User: A leucine sits midway along a helix of my target, a nuclear transport factor 2 family protein from Acinetobacter, and a 64-residue helical minibinder is modelled against it.

Target sequence: MQIKEIAQTFSLGQFSSVFQYFAEDIEWHIIGEQHIKGKENIITQCNLIQSHFNATPHQFTIHAQHQSLNTVIIQGTAEFYHANTNTIIQACDLYTFDHSNKLIRIESYCITS

Starting binder: SNKLSEEERELFDELMRMYEEAVERGDEELAEEIVELMFALFPELFNEILRFAQRVEERARERQ

In silico complex, binder last:
Amino acid sequence: MQIKEIAQTFSLGQFSSVFQYFAEDIEWHIIGEQHIKGKENIITQCNLIQSHFNATPHQFTIHAQHQSLNTVIIQGTAEFYHANTNTIIQACDLYTFDHSNKLIRIESYCITS
Amino acid sequence: SNKLSEEERELFDELMRMYEEAVERGDEELAEEIVELMFALFPELFNEILRFAQRVEERARERQ
Repeated sequence: MQIKEIAQTFSLGQFSSVFQYFAEDIEWHIIGEQHIKGKENIITQCNLIQSHFNATPHQFTIHAQHQSLNTVIIQGTAEFYHANTNTIIQACDLYTFDHSNKLIRIESYCITS
Repeated sequence: SNKLSEEERELFDELMRMYEEAVERGDEELAEEIVELMFALFPELFNEILRFAQRVEERARERQ
């Protein structure tokens, strides 16, 4: 799987198919919310987010994708449908890969409207 | 609404206690059911639920 494809798959919430590409010391900085360090801890976070997806009807849309060297940027929208409210998240996810194409850093900028 | 009623707060606190207990005893199926319920019932608290649950899971792993 190429690094653009890995990044896209993660941004679409299809987490388990890309765990093999995580570096052991991977970090995920969800700006203003959490900074999660290490492959096992990020897998835990992904499983928790999957539980949210199981509990909540949702739709993801990617609007733009850019790559420069070993960095991939995905811009998109996540929409979640709740019984008494809908949540819309505009997201920009930055993915940094090492020279072996292992994912070493994810930086997520999320704006909820 | 930005505020939980007293009844909603009591339920949320109980779900948090039940989640922590389920994780501590290794009951993964119950833990998953509880966290799914918290997400479904309290969507405005998504980030709070994530932070709480991540911390509980990390602490459980630290108790080797």

How do the two meet?

Model: The binder's second and third helices lie against the target helix carrying that leucine, Leu48, and reach a neighbouring strand at the target's Glu33 and Gln34. All structures and binding effects here come from computation rather than measurement.

User: Is methionine in place of the binder's Ala53 a neutral change for binding?

Model: No, it's predicted to be detrimental. Ala53, in the third helix, rests against the target's Leu48, and with methionine no reliable pose emerges. There may be too little room for a longer side chain.

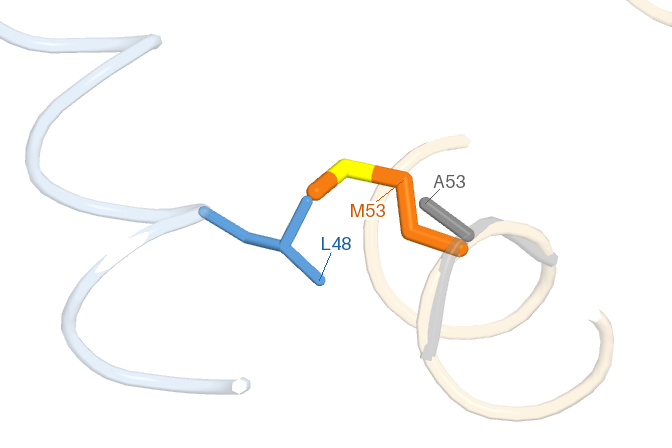
Methionine (orange) in place of binder Ala53 (gray), overlaid on the earlier pose, with target Leu48 (blue). Here and below, any dashes link polar atoms that lie close in one sampled model; a bond that most other predictions lack is treated as absent in the text.

User: Can aspartate in place of Asn47 be regarded as beneficial?

Model: No, it is predicted to be strongly detrimental. This third-helix asparagine lies against the target's Glu33. Aspartate would put one negative charge beside another, which may be why the model cannot place the binder with confidence.

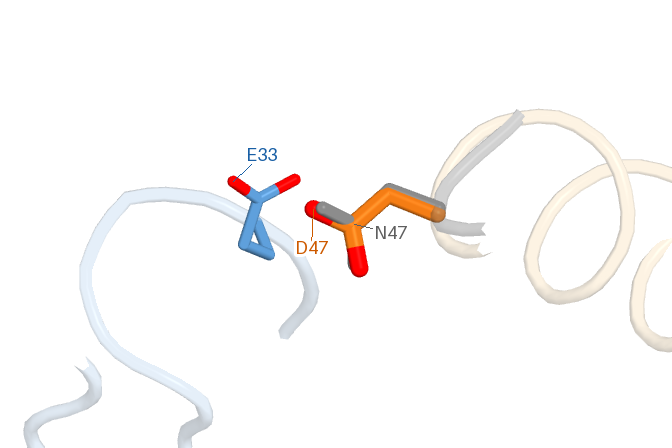
Aspartate in place of binder Asn47, overlaid on the earlier pose, with target Glu33.

User: Is the design with serine in place of Phe39 better, worse or tied?

Model: Far worse, by prediction. From the second helix, Phe39 covers the target's Ser51 and His52. Serine leaves the pose uncertain, probably because it cannot replace the ring's broad surface.

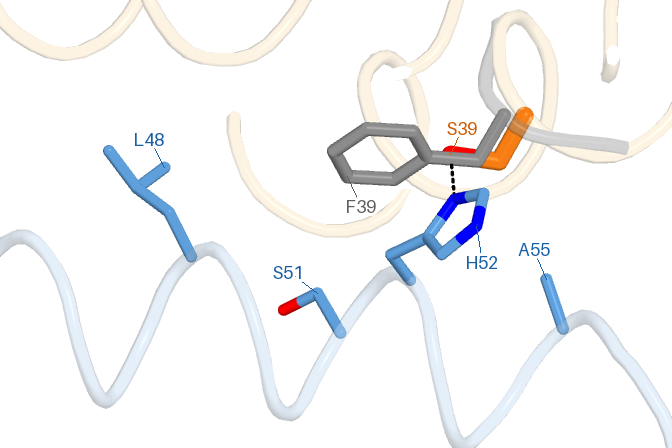
Serine in place of binder Phe39, with target Leu48, Ser51, His52 and Ala55.

User: Should we expect improvement from glutamine in place of Val35, with leucine in place of both Ala40 and Gln54?

Model: No, expect a decline. In the second helix, Val35 touches the target's Leu48 and Ala40 grazes its Ala55. Gln54, in the third, hydrogen-bonds to the target backbone at Asn41 and Gln45, which a leucine side chain cannot do. No dependable pose remains, but the blame cannot be assigned to one mutation.

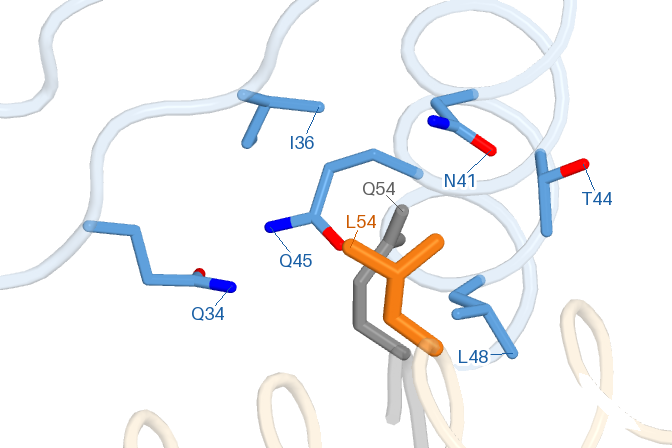
Leucine in place of binder Gln54, with target residues including Asn41, Thr44 and Gln45.

User: Is leucine in place of Glu36 neutral?

Model: Yes, about neutral in the prediction. This second-helix glutamate touches the target's Ser51 and hydrogen-bonds to its Asn54, whereas leucine meets its Ala55. Binder Phe39 also gains target Leu48, while binder Gln54 stops packing against target Gln45. The trades seem to cancel, and the starting design remains the current lead.

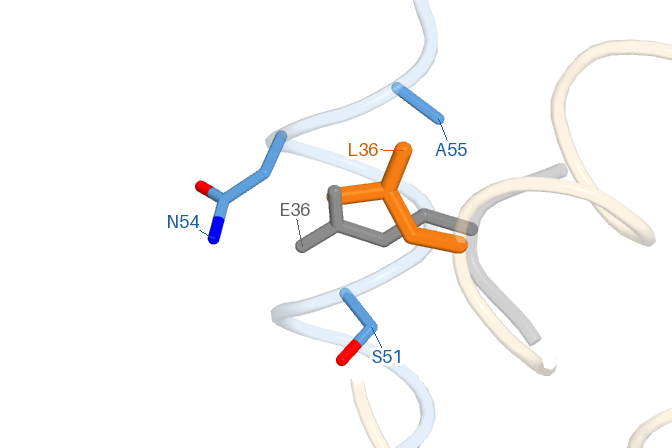
Leucine in place of binder Glu36, with target Ser51, Asn54 and Ala55.

User: Does tryptophan in place of the binder's Gln54 help it engage the target?

Model: Yes, the predicted benefit is large. Tryptophan keeps the backbone hydrogen bond to the target's Asn41, loses the one to Gln45, and spreads across Ile36, Asn41, Thr44, Gln45 and Leu48. Binder Glu58 eases away from target Asn41. A broad ring that still donates a hydrogen bond seems to suit this partly nonpolar patch, and this becomes the current lead.

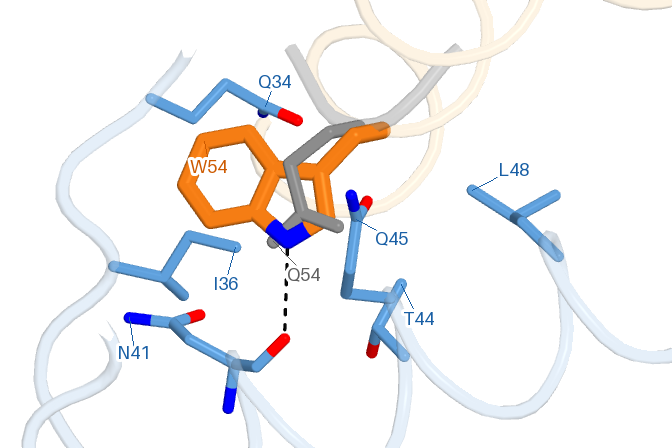
Tryptophan in place of binder Gln54, with target residues including Ile36, Asn41 and Leu48.

User: How would you tag phenylalanine in place of Ala53: better, worse or tie?

Model: Worse, by a wide predicted margin. Alanine's contact with the target's Leu48 gives way to an unreliable pose. As with methionine, crowding is the likely cause.

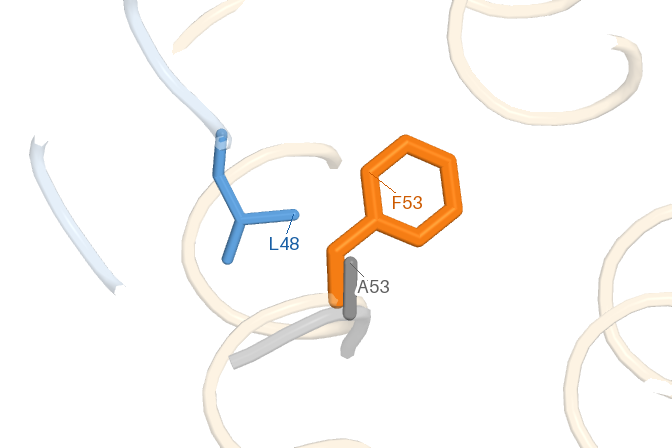
Phenylalanine in place of binder Ala53, with target Leu48.

User: If we introduced asparagine in place of Trp54, should the binder improve?

Model: No, expect a steep decline. The ring's contacts from the target's Ile36 to Leu48 are given up, and no trustworthy pose is found. Asparagine is shorter than both tryptophan and glutamine, so it may fail to reach the target backbone.

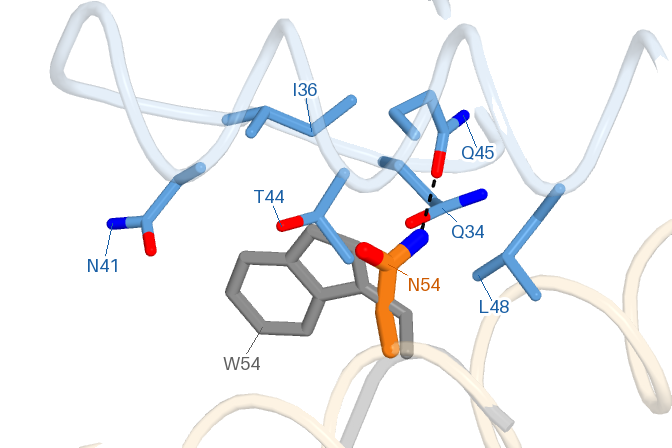
Asparagine in place of binder Trp54, with target residues including Ile36, Asn41 and Gln45.

User: Is glutamine in place of Ala40 a neutral change?

Model: No, it's predicted to be beneficial. Alanine only brushes the target's Ala55, while glutamine settles against it, and binder Phe46 picks up target Ile89. The extra reach plausibly helps, and the mutation joins Trp54 in the current lead.

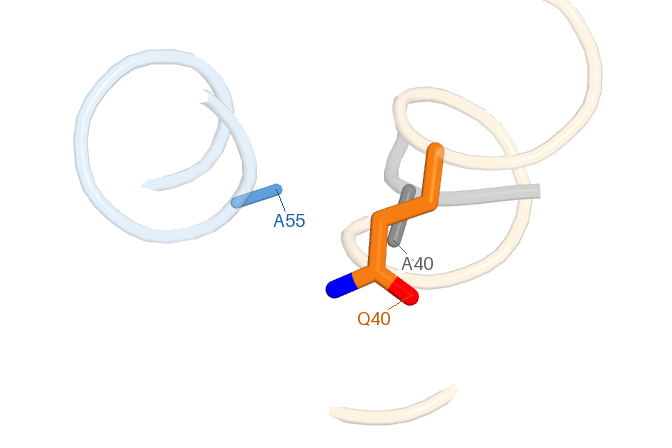
Glutamine in place of binder Ala40, with target Ala55.

User: Is there a benefit from methionine in place of Tyr19, leucine in place of Gln40 and isoleucine in place of Glu57 together?

Model: No, the set is predicted to be very detrimental. Tyr19, in the first helix, skims the target's Leu48, Gln40 meets its Ala55, and Glu57, in the third, lies on its Thr44. The new design has no convincing pose, and the three effects cannot be separated.

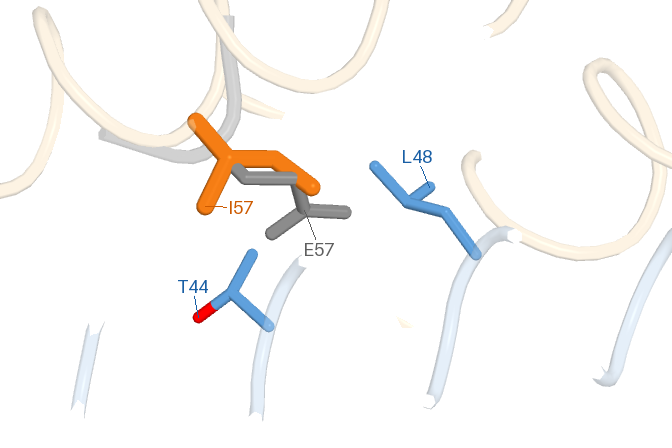
Isoleucine in place of binder Glu57, with target Thr44 and Leu48.

User: Better, worse or tie for glutamine in place of Glu58?

Model: Worse, as modelled. Either side chain only just reaches from the third helix to the target's Asn41, so the local contacts don't explain it. Farther away, binder Phe46 loses target Ile89.

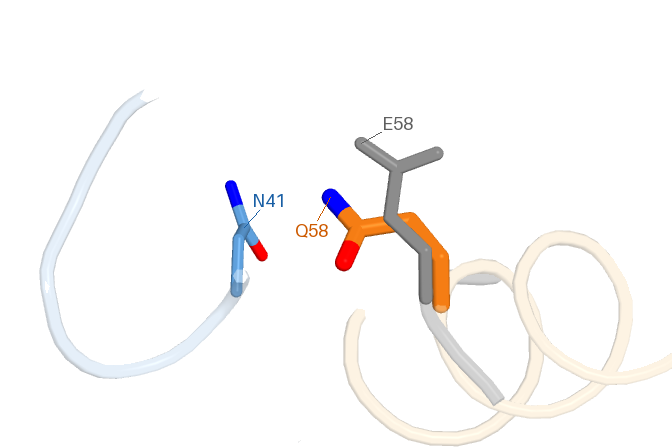
Glutamine in place of binder Glu58, with target Asn41.

User: Should we expect a gain from tryptophan in place of Glu36?

Model: No, expect a large decline. In the current lead, Glu36 touches the target's Ser51 and Ala55, and tryptophan keeps only Ala55. Leucine had that same contact without a penalty, so the ring's bulk is the likelier problem.

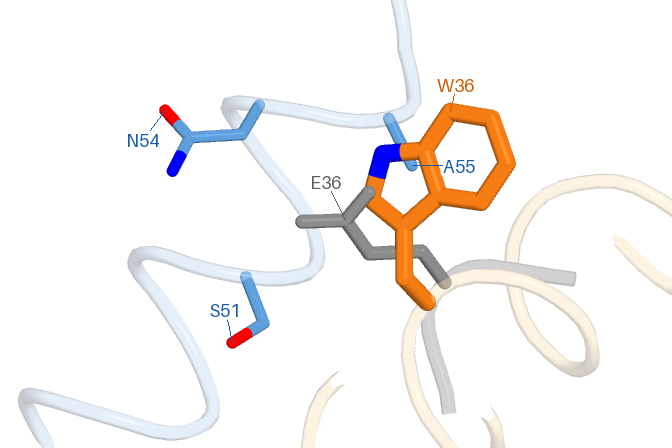
Tryptophan in place of binder Glu36, with target Ser51, Asn54 and Ala55.

User: Is it neutral to combine alanine in place of Tyr19, isoleucine in place of Phe39 and tyrosine in place of Asn47?

Model: No, it's predicted to be highly detrimental. The pose shifts, and neither Ala19 nor Ile39 holds a steady contact. Tyr47 meets the target's Ile89 and Cys110 instead of Glu33. Binder Arg51 and Glu57 gain packing on target Glu33 and Leu48 respectively, but contacts with target Ser51, His52 and Ala55 are lost. Loosening that end of the site may be the cost, though no single mutation is isolated.

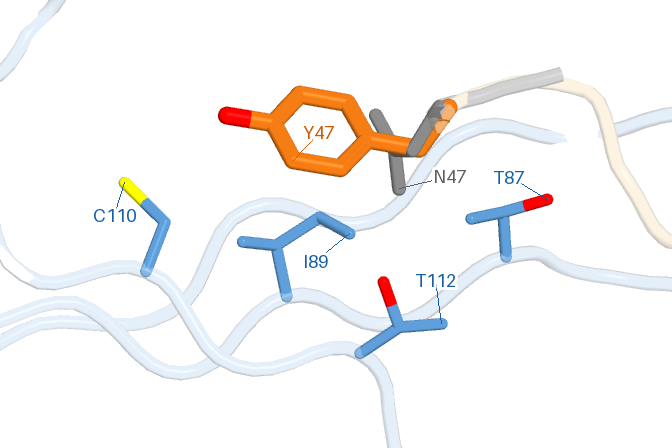
Tyrosine in place of binder Asn47, with the old binder overlaid on the new pose, near target Ile89 and Cys110.

User: Can glutamine in place of Glu36 be counted as beneficial?

Model: Yes, it is predicted to be beneficial. Glutamine keeps the target's Ala55 and trades Ser51 for Asn54. An uncharged amide of glutamate's size may fit this fairly polar spot more comfortably. The current lead now carries Gln36, Gln40 and Trp54.

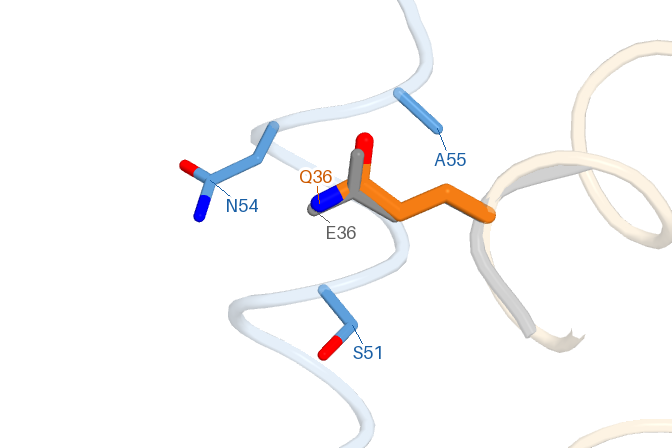
Glutamine in place of binder Glu36, with target Ser51, Asn54 and Ala55.

User: Which tag fits glutamine in place of Arg61: better, worse or tie?

Model: Much worse, in the prediction. Near the end of the third helix, Arg61 packs against the target's Glu40, forms a salt bridge with it, and hydrogen-bonds to its Asn41 and Thr44. Glutamine retains only the Thr44 bond, presumably for lack of charge and reach.

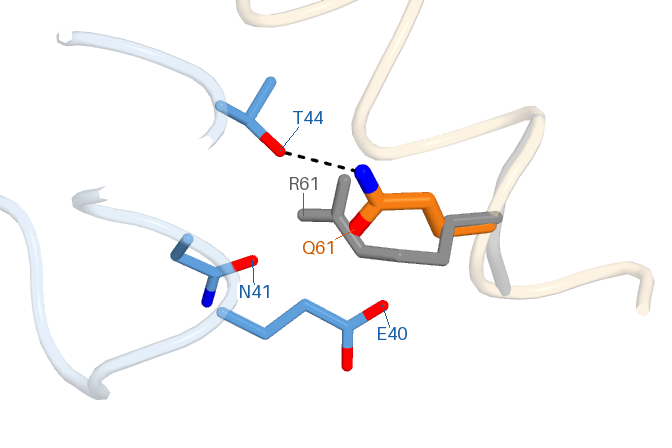
Glutamine in place of binder Arg61, with target Glu40, Asn41 and Thr44.

User: Would methionine in place of Ala53 improve the current lead?

Model: No, expect a sharp decline. Alanine still sits against the target's Leu48, and methionine again leaves the binder without a credible pose. The intervening mutations apparently make no extra room.

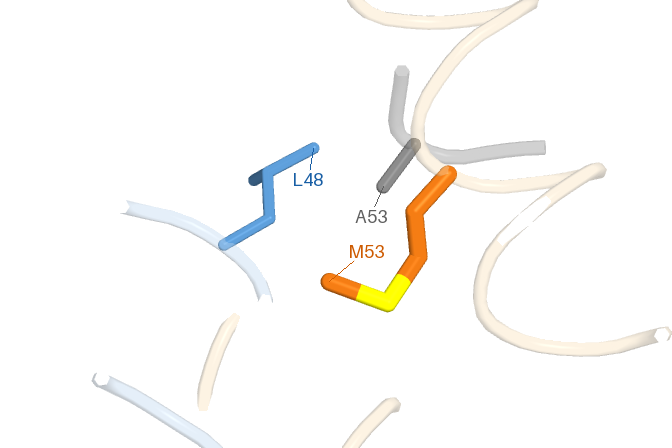
Methionine in place of binder Ala53, with target Leu48.

User: Are leucine in place of Met16, proline in place of Phe46 and glutamine in place of Trp54 neutral as a set?

Model: No, they're predicted to be beneficial, giving a new lead. Position 16, in the first helix, has no stable target contact either way. Pro46 keeps the target's His52 but gives up Ile89, and it sits at the start of the third helix, where proline is often well tolerated. Gln54 packs against the target's Ile36, Thr44 and Gln45, loses Leu48, and bonds to the backbone of both Asn41 and Gln45. Binder Glu58 regains target Asn41. The contacts don't clearly explain the gain, and no one mutation can take the credit.

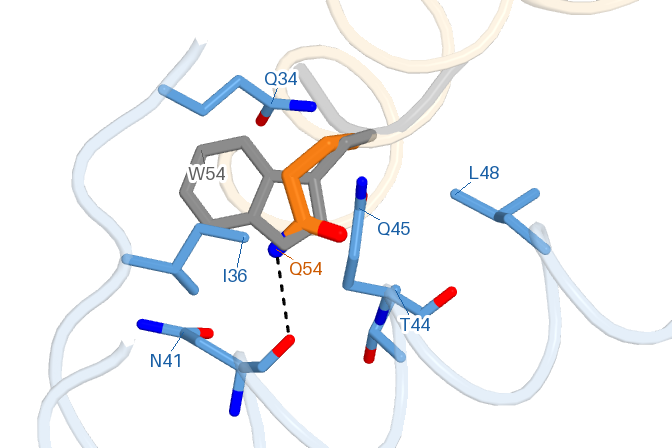
Glutamine in place of binder Trp54, with target residues including Ile36, Asn41 and Gln45.

User: Which design is best overall, and what does this target want from a binder?

Model: That last one, predicted to be far better than the start, with a confidently modelled interface. It carries Leu16, Gln36, Gln40 and Pro46, with the original Gln54 restored.

Final binder: SNKLSEEERELFDELLRMYEEAVERGDEELAEEIVQLMFQLFPELPNEILRFAQRVEERARERQ

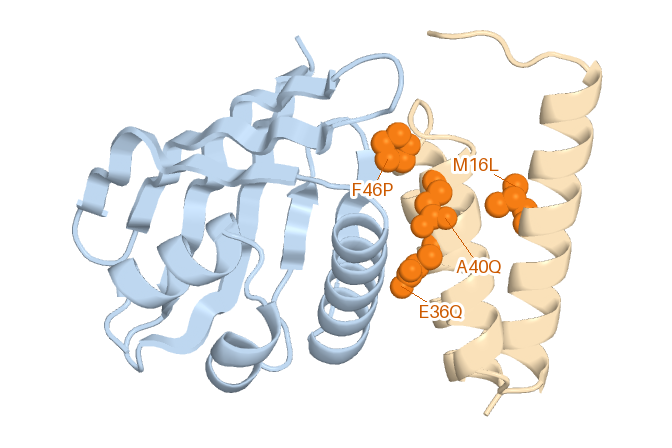
The final complex, with the target pale blue, the binder pale orange and side chains that differ from the start as orange spheres.

The predictions favor a close nonpolar centre, with the binder's Leu50 on target Leu48 and Ile49, a small Ala53 beside target Leu48, and the Phe39 ring over target Ser51 and His52. Binder position 54 suits a side chain long enough to pack and donate a hydrogen bond to the target backbone. Tryptophan wins as a single mutation, while glutamine serves in the best combination.

Around that centre, they favor the binder's Arg61 against target Glu40, an uncharged Asn47 at target Glu33, and glutamines at binder positions 36 and 40 near target Ala55. Binder Arg51 also forms a salt bridge with target Glu33, though it is never varied. In the binder, they argue against bulk at 53, tryptophan at 36, a negative charge at 47, short side chains at 39 and 54, and glutamine in place of Glu58 or Arg61.